Researcher: The target is a PqqD family protein from Chloroflexota. Where does the nanobody sit on it?

Modeller: Against several helices and a neighbouring strand. All structures and binding effects here are computed, not measured.

Researcher: The target sequence is: MDKNSILQRAENVTFEIVADEAILIDINTGTYFSLNEVGTEFWEMLDGEQTIEQHATVIAQKYEVDTSMVVDDLLELAEEMAKDKLVILQ

The starting nanobody is: EVQLVESGGGVVQPGGSLRLSCAASGFTFALYAMYWYRQAAGIERELIAAINNRGRTNYVDSVKGRFTISRDNSENTMYLQMNSLRAEDTGLYYCAREEMPYNPIDGDDSWLSWGQGTLVTVSS

Co-folded model of the target and the binder:
């Protein structure tokens, strides 16, 4: 997975947002996961069309931080999400 | 690579004060919630304070009013100001960063990245 990868949310994962933080539930296994506010924003941006770098640019602008560092952080997050079967790599 | 380095621990008399620091590197500090934990001898680590990416704080009752967690995102550093220290505050103090996505079935250590700790001793 790299900065040019495109992700979409897995269809078997439902979610609720409470106080700007998502709880994700895999409906096939009953496992649940939580994300912080920034992870939730990333989750909500996943559309199967834009790259991780494009998502990172939006987040970096919002939080006034360096885009290249956000790319690295979102790549780490995306790898963990894929490992947990929360996302699908296009 | 995530690195968290605590400092500022030491020996202090009851009623005294200490300020702990946690220097962070290898990630975008501003995007993550951070935590202070402590571990007294023979006890599991316990959460004592949390600060989210927006600076909102939470404390356990035993430290509320005495301890203040803060962060400086421009310095990539979290702090714990500890006032009115008591003997029961003696322990190893760890800073920690949240991991995500968090799955509680994976166990306590899997949802946090840890520093190595700084020792606080409160004794007369």

Numbering runs sequentially along each chain, with no antibody scheme, and replacements are always in the binder. After T28->Y + Y32->R, how well does it bind?

Modeller: Probably far less well, by prediction. In CDR1, T28 lies against target V65 and hydrogen-bonds to D73 and the M69 backbone, while binder Y32 only grazes the target. Tyrosine may be too bulky for threonine's place, but the mutant has no reliable pose to show this.

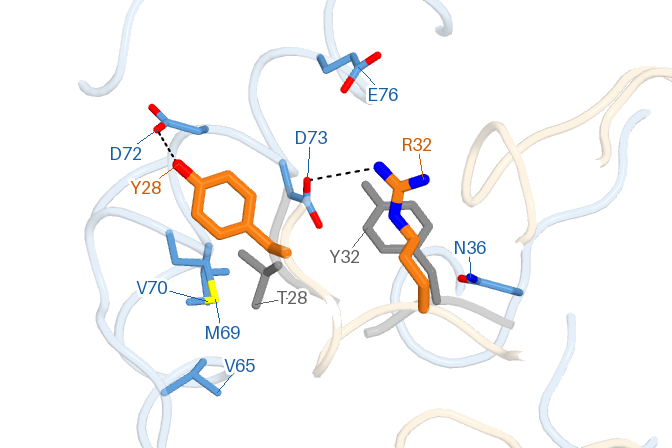
T28->Y + Y32->R near target V65, M69 and D73, with old side chains gray, new ones orange and target residues blue. The close-ups each come from a single predicted structure, whose polar contacts are dashed; a bond that most other predictions lack is treated as absent in the text.

Researcher: Is binding impaired by N52->T?

Modeller: Yes, predicted binding is impaired. Neither residue at this CDR2 position keeps contact with the target, but neighbouring binder N53 loses its hydrogen bond to target E37, suggesting an indirect effect on the loop.

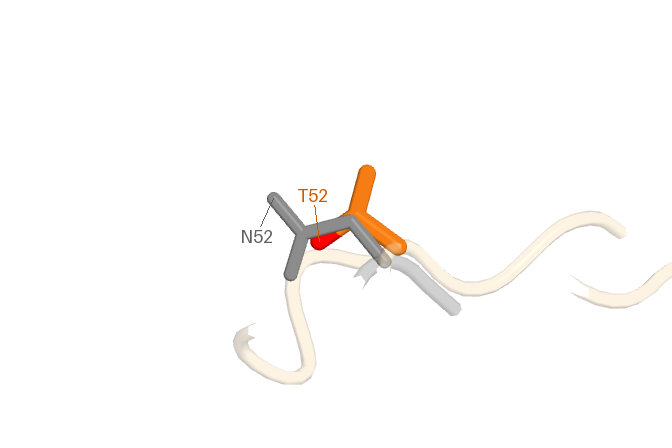
N52->T, with no target residue close enough to draw.

Researcher: Any binding benefit from T28->F + Y102->I?

Modeller: None, it's a predicted liability. F28 reaches target I59, Y63 and V70 but gives up threonine's side-chain hydrogen bonds. In CDR3, I102 meets target F33, L35, L77 and E80 but lacks Y102's backbone bond to target S34. The pose shifts, and the added packing apparently cannot repay the lost bonds.

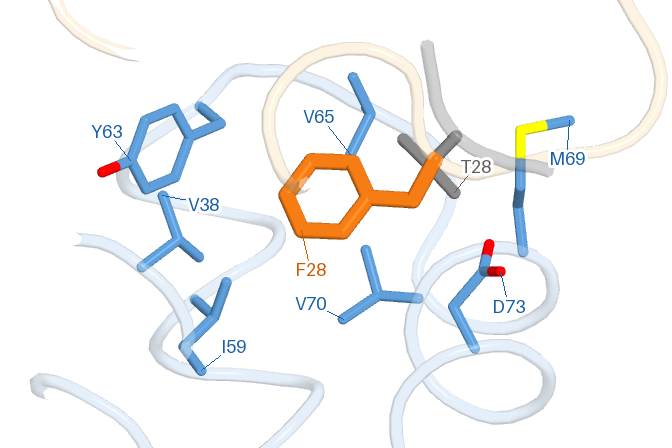
T28->F among target I59, Y63, V65 and D73.

Researcher: How well does it bind after Y32->K + P104->M?

Modeller: Much less well, the predictions say. Binder Y32 originally brushes target N36 and D73, and P104 in CDR3 rests on the target's own Y32. Losing proline may loosen the loop, but no dependable pose emerges, and either replacement could be responsible.

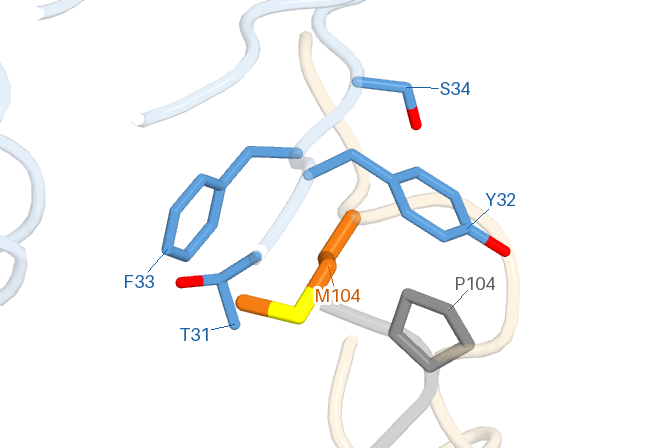
P104->M, laid onto the earlier pose, near target Y32 and F33.

Researcher: Does R56->S + N58->D impair binding?

Modeller: No, predicted binding is preserved. Neither CDR2 position holds a lasting contact before or after, which may explain the tolerance. The starting nanobody remains the best design so far.

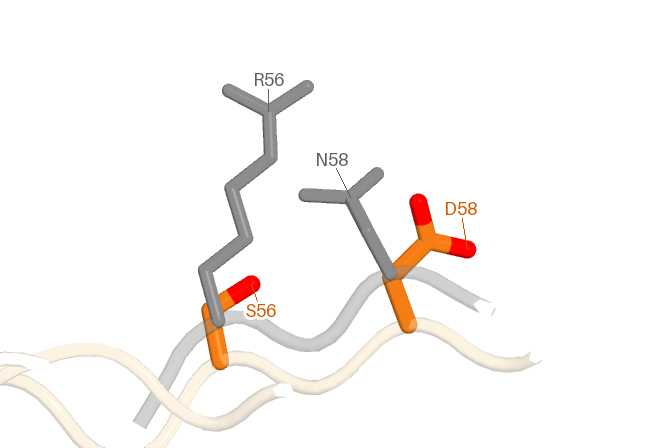
R56->S + N58->D, with no target residue within drawing range.

Researcher: Any benefit from E98->H?

Modeller: None, it's a large predicted liability. E98 in CDR3 leans on target N36 and hydrogen-bonds to it, whereas the mutant cannot be placed confidently. Histidine's ring presumably cannot reproduce glutamate's reach and bonding geometry.

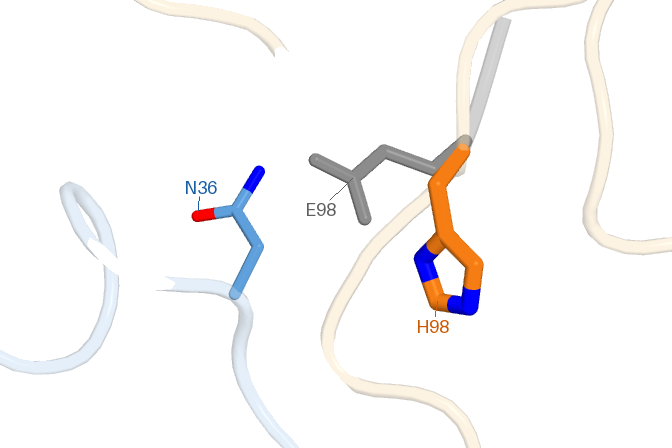
E98->H beside target N36.

Researcher: After F27->W + T28->S, how well does it bind?

Modeller: Far less well than before, by prediction, with no trustworthy pose. Binder F27 only skims target M69 and D73. Serine keeps T28's hydroxyl but drops the methyl that may fit against target V65; that loss or tryptophan's bulk could unsettle CDR1.

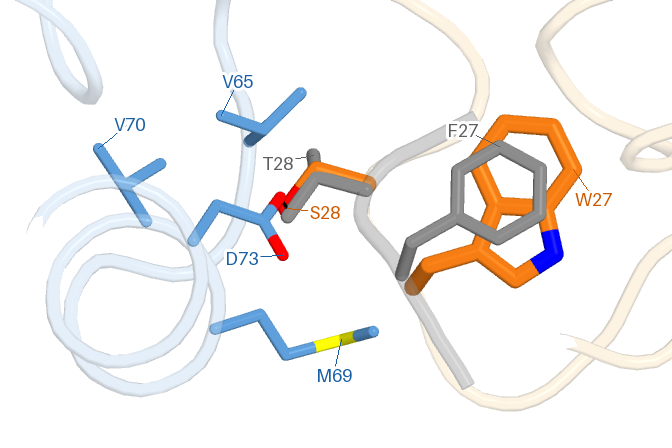
F27->W + T28->S near target V65, M69 and D73.

Researcher: Is binding impaired by L31->V + E98->D?

Modeller: Yes, severely in the prediction, and the pose is uncertain. L31 in CDR1 nestles against target V38, Y63 and V70, while binder E98 bonds to target N36. Both replacements keep the chemistry but shorten the side chain, so reach may matter.

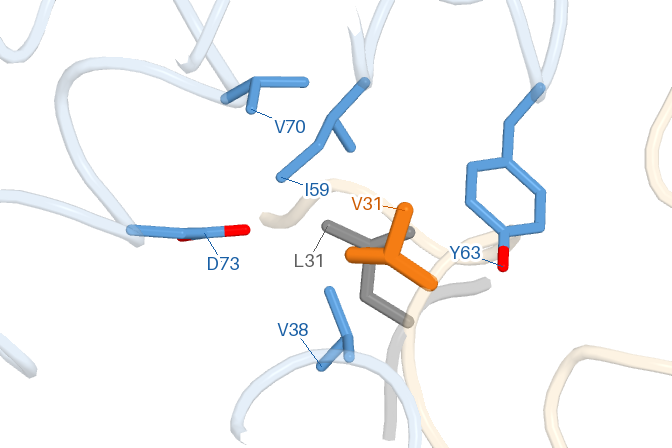
L31->V facing target V38, Y63 and V70.

Researcher: Any binding gain from Y102->I + N103->D?

Modeller: None, it's a major predicted liability. I102 gains packing against target F33, L35 and L77 but again loses the S34 backbone bond. D103 loses N103's close fit against target F33, and binder M100 leaves target L35 and N36. CDR3's hold along the strand seems to suffer, despite new contacts elsewhere.

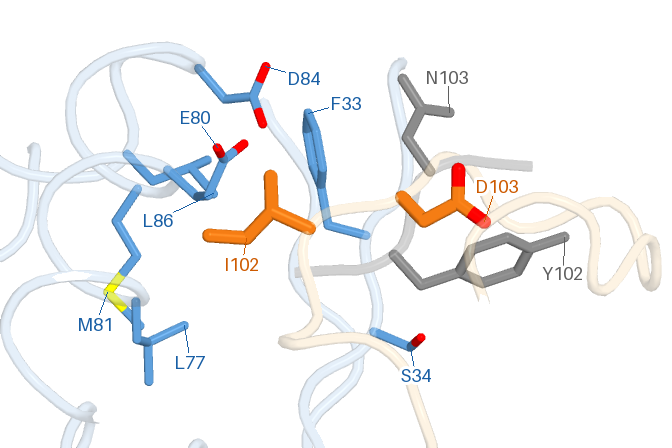
Y102->I + N103->D near target F33, S34 and L77.

Researcher: How well does it bind after E99->N?

Modeller: Probably better than before, by prediction, making this mutant the best design so far. Neither residue at this CDR3 position contacts the target steadily, so contacts don't explain it. Removing a negative charge might suit this acidic site.

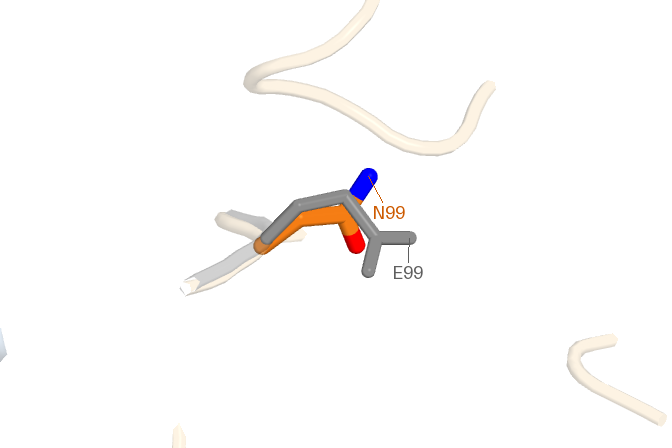
E99->N, with no target residue near enough to show.

Researcher: With N99 carried forward, is binding impaired by L31->F + R54->K?

Modeller: Not at all, predicted binding is enhanced, and both are kept. F31 retains leucine's contacts with target N36, V38 and Y63 and adds I59, V65 and V70, apparently filling that hydrophobic patch better. In CDR2, K54 keeps the salt bridge to target E37, loses the packing there, and adds a bridge to target D20. Binder R97 also pairs with target E76, while binder N53 loses its bond to E37.

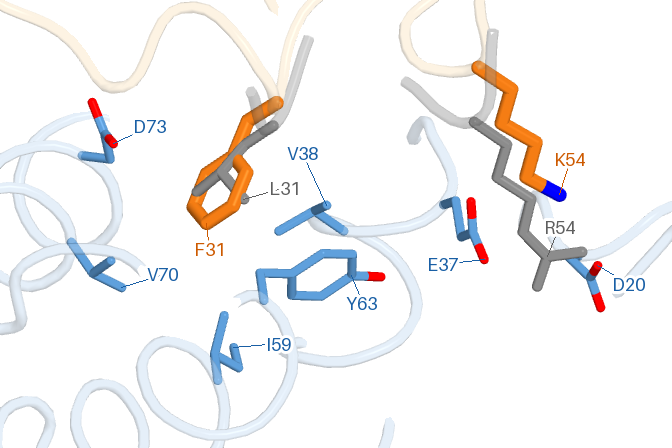
L31->F + R54->K with target D20, E37, V38, I59 and Y63.

Researcher: Any benefit from M100->S + P101->M?

Modeller: None, a large loss is predicted. In CDR3, M100 covers target L35, N36, G39 and L77, while serine scarcely reaches N36. The pose shifts, and M101 abandons proline's patch around target F33, M81 and L86 for roughly M100's former place. The backbone bond to target S34 goes too, suggesting the loop slips out of register.

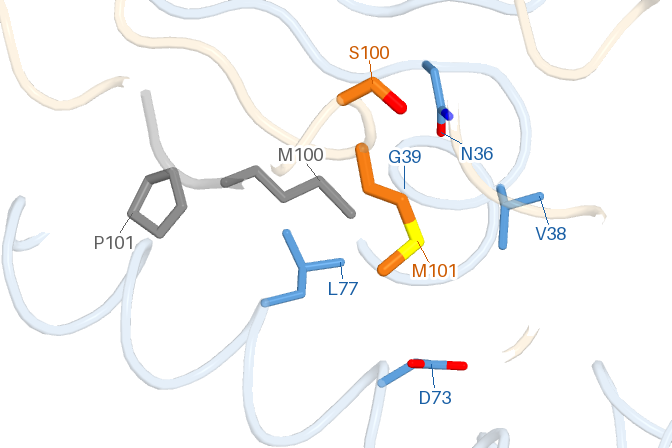
M100->S + P101->M near target N36 and L77, with the old binder laid onto the new pose.

Researcher: After F31->L, how well does it bind?

Modeller: Less well than before, by prediction, so F31 stays. Leucine keeps target V38 and Y63 but loses I59, V65 and V70, although binder T28 regains its bond to target M69. With binder K54 unchanged, this isolates a benefit from phenylalanine, plausibly its broader surface.

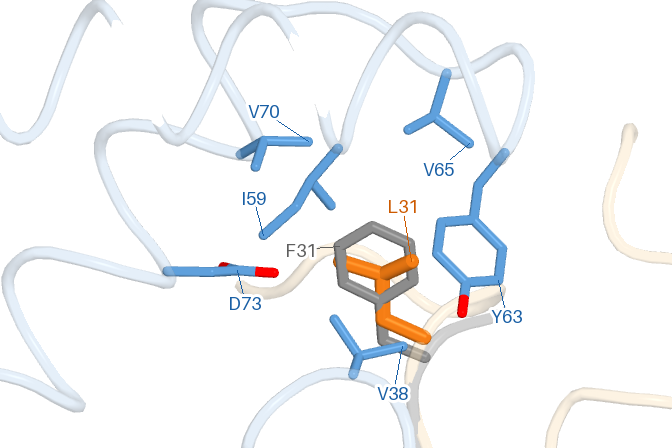
F31->L among target V38, I59, Y63, V65 and V70.

Researcher: Does T28->N + P104->F impair binding?

Modeller: Yes, modelled binding falls sharply, and no convincing pose remains. Asparagine is polar but may not match threonine's fit against target V65 and D73. Phenylalanine removes proline's backbone constraint beside target Y32. Their effects can't be separated.

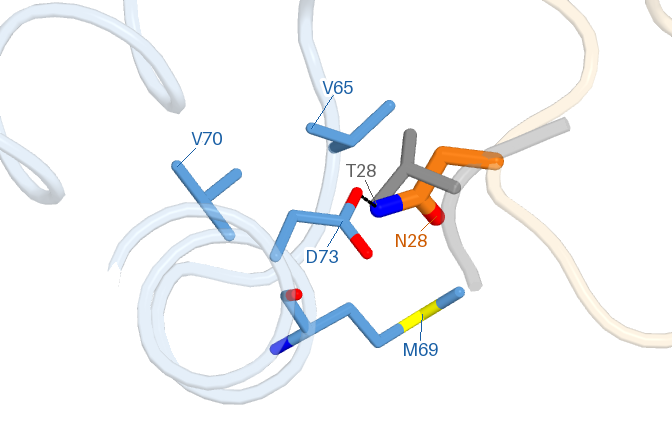
T28->N near target V65, M69 and D73.

Researcher: Any binding benefit from P101->L + W111->Y?

Modeller: Yes, a predicted benefit, and both are kept. L101 touches the same target residues as proline: F33, L35, E80, M81 and L86. Binder M100 gains a backbone bond to target N36 and trades L35 for V38. Binder N53 regains target E37, while binder K54 loses target D20. Leucine may let CDR3 settle while preserving its packing. Position 111 has no stable contact either way, but could contribute indirectly.

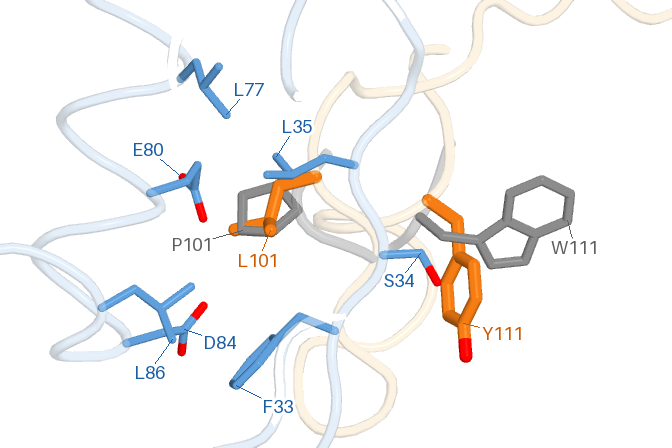
P101->L + W111->Y with target F33, L35, E80 and L86.

Researcher: How well does it bind after E98->Y + M100->D?

Modeller: Far less well, the predictions say. Y98 loses glutamate's hold on target N36. D100 hydrogen-bonds to N36 but gives up methionine's contacts with target V38, G39 and L77, and the pose moves. A short, charged side chain probably suits that nonpolar surface poorly.

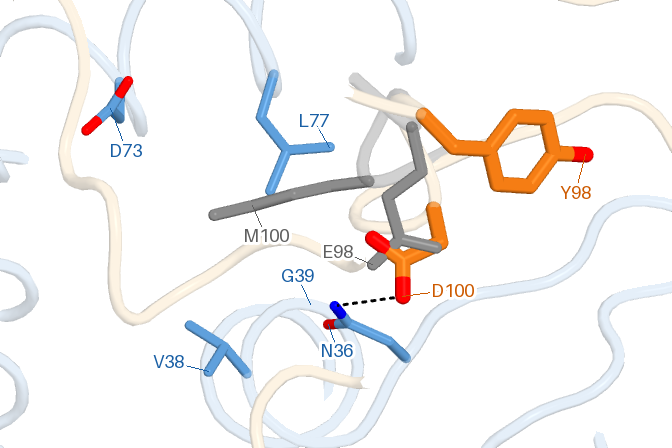
E98->Y + M100->D near target N36, V38, G39 and L77.

Researcher: Which design is best overall?

Modeller: The one carrying L31->F + R54->K + E99->N + P101->L + W111->Y. It is predicted to bind far better than the start, with a confidently modelled interface. Its sequence is: EVQLVESGGGVVQPGGSLRLSCAASGFTFAFYAMYWYRQAAGIERELIAAINNKGRTNYVDSVKGRFTISRDNSENTMYLQMNSLRAEDTGLYYCARENMLYNPIDGDDSYLSWGQGTLVTVSS

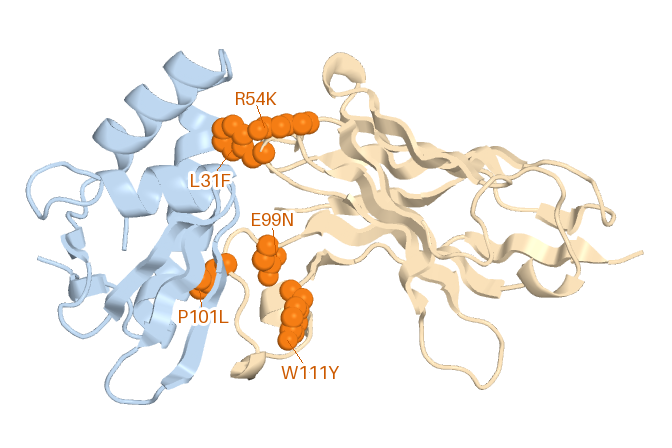
The final complex, with the target pale blue, the binder pale orange and side chains that differ from the start as orange spheres.

Researcher: What does this target want from a binder?

Modeller: The predictions favor hydrophobic packing framed by precise polar contacts. The binder's aromatic F31 covers target V38, I59, Y63, V65 and V70. Its nonpolar M100 lies against target V38, G39 and L77, and its L101 against target F33, L35, M81 and L86.

Around these, they favor a small T28 bonding to target D73, a full-length E98 reaching target N36, and backbone bonds from binder M100 and Y102 to target N36 and S34. Positive side chains at binder 54 and 97 pair with target E37 and E76, and neutral asparagine is preferred to glutamate at binder 99.

They disfavor histidine at binder 98, threonine at 52 and a return to leucine at 31. Every mutant replacing binder T28, Y32, M100, Y102 or P104 also fares worse, though always with a second replacement, so those individual warnings are less certain.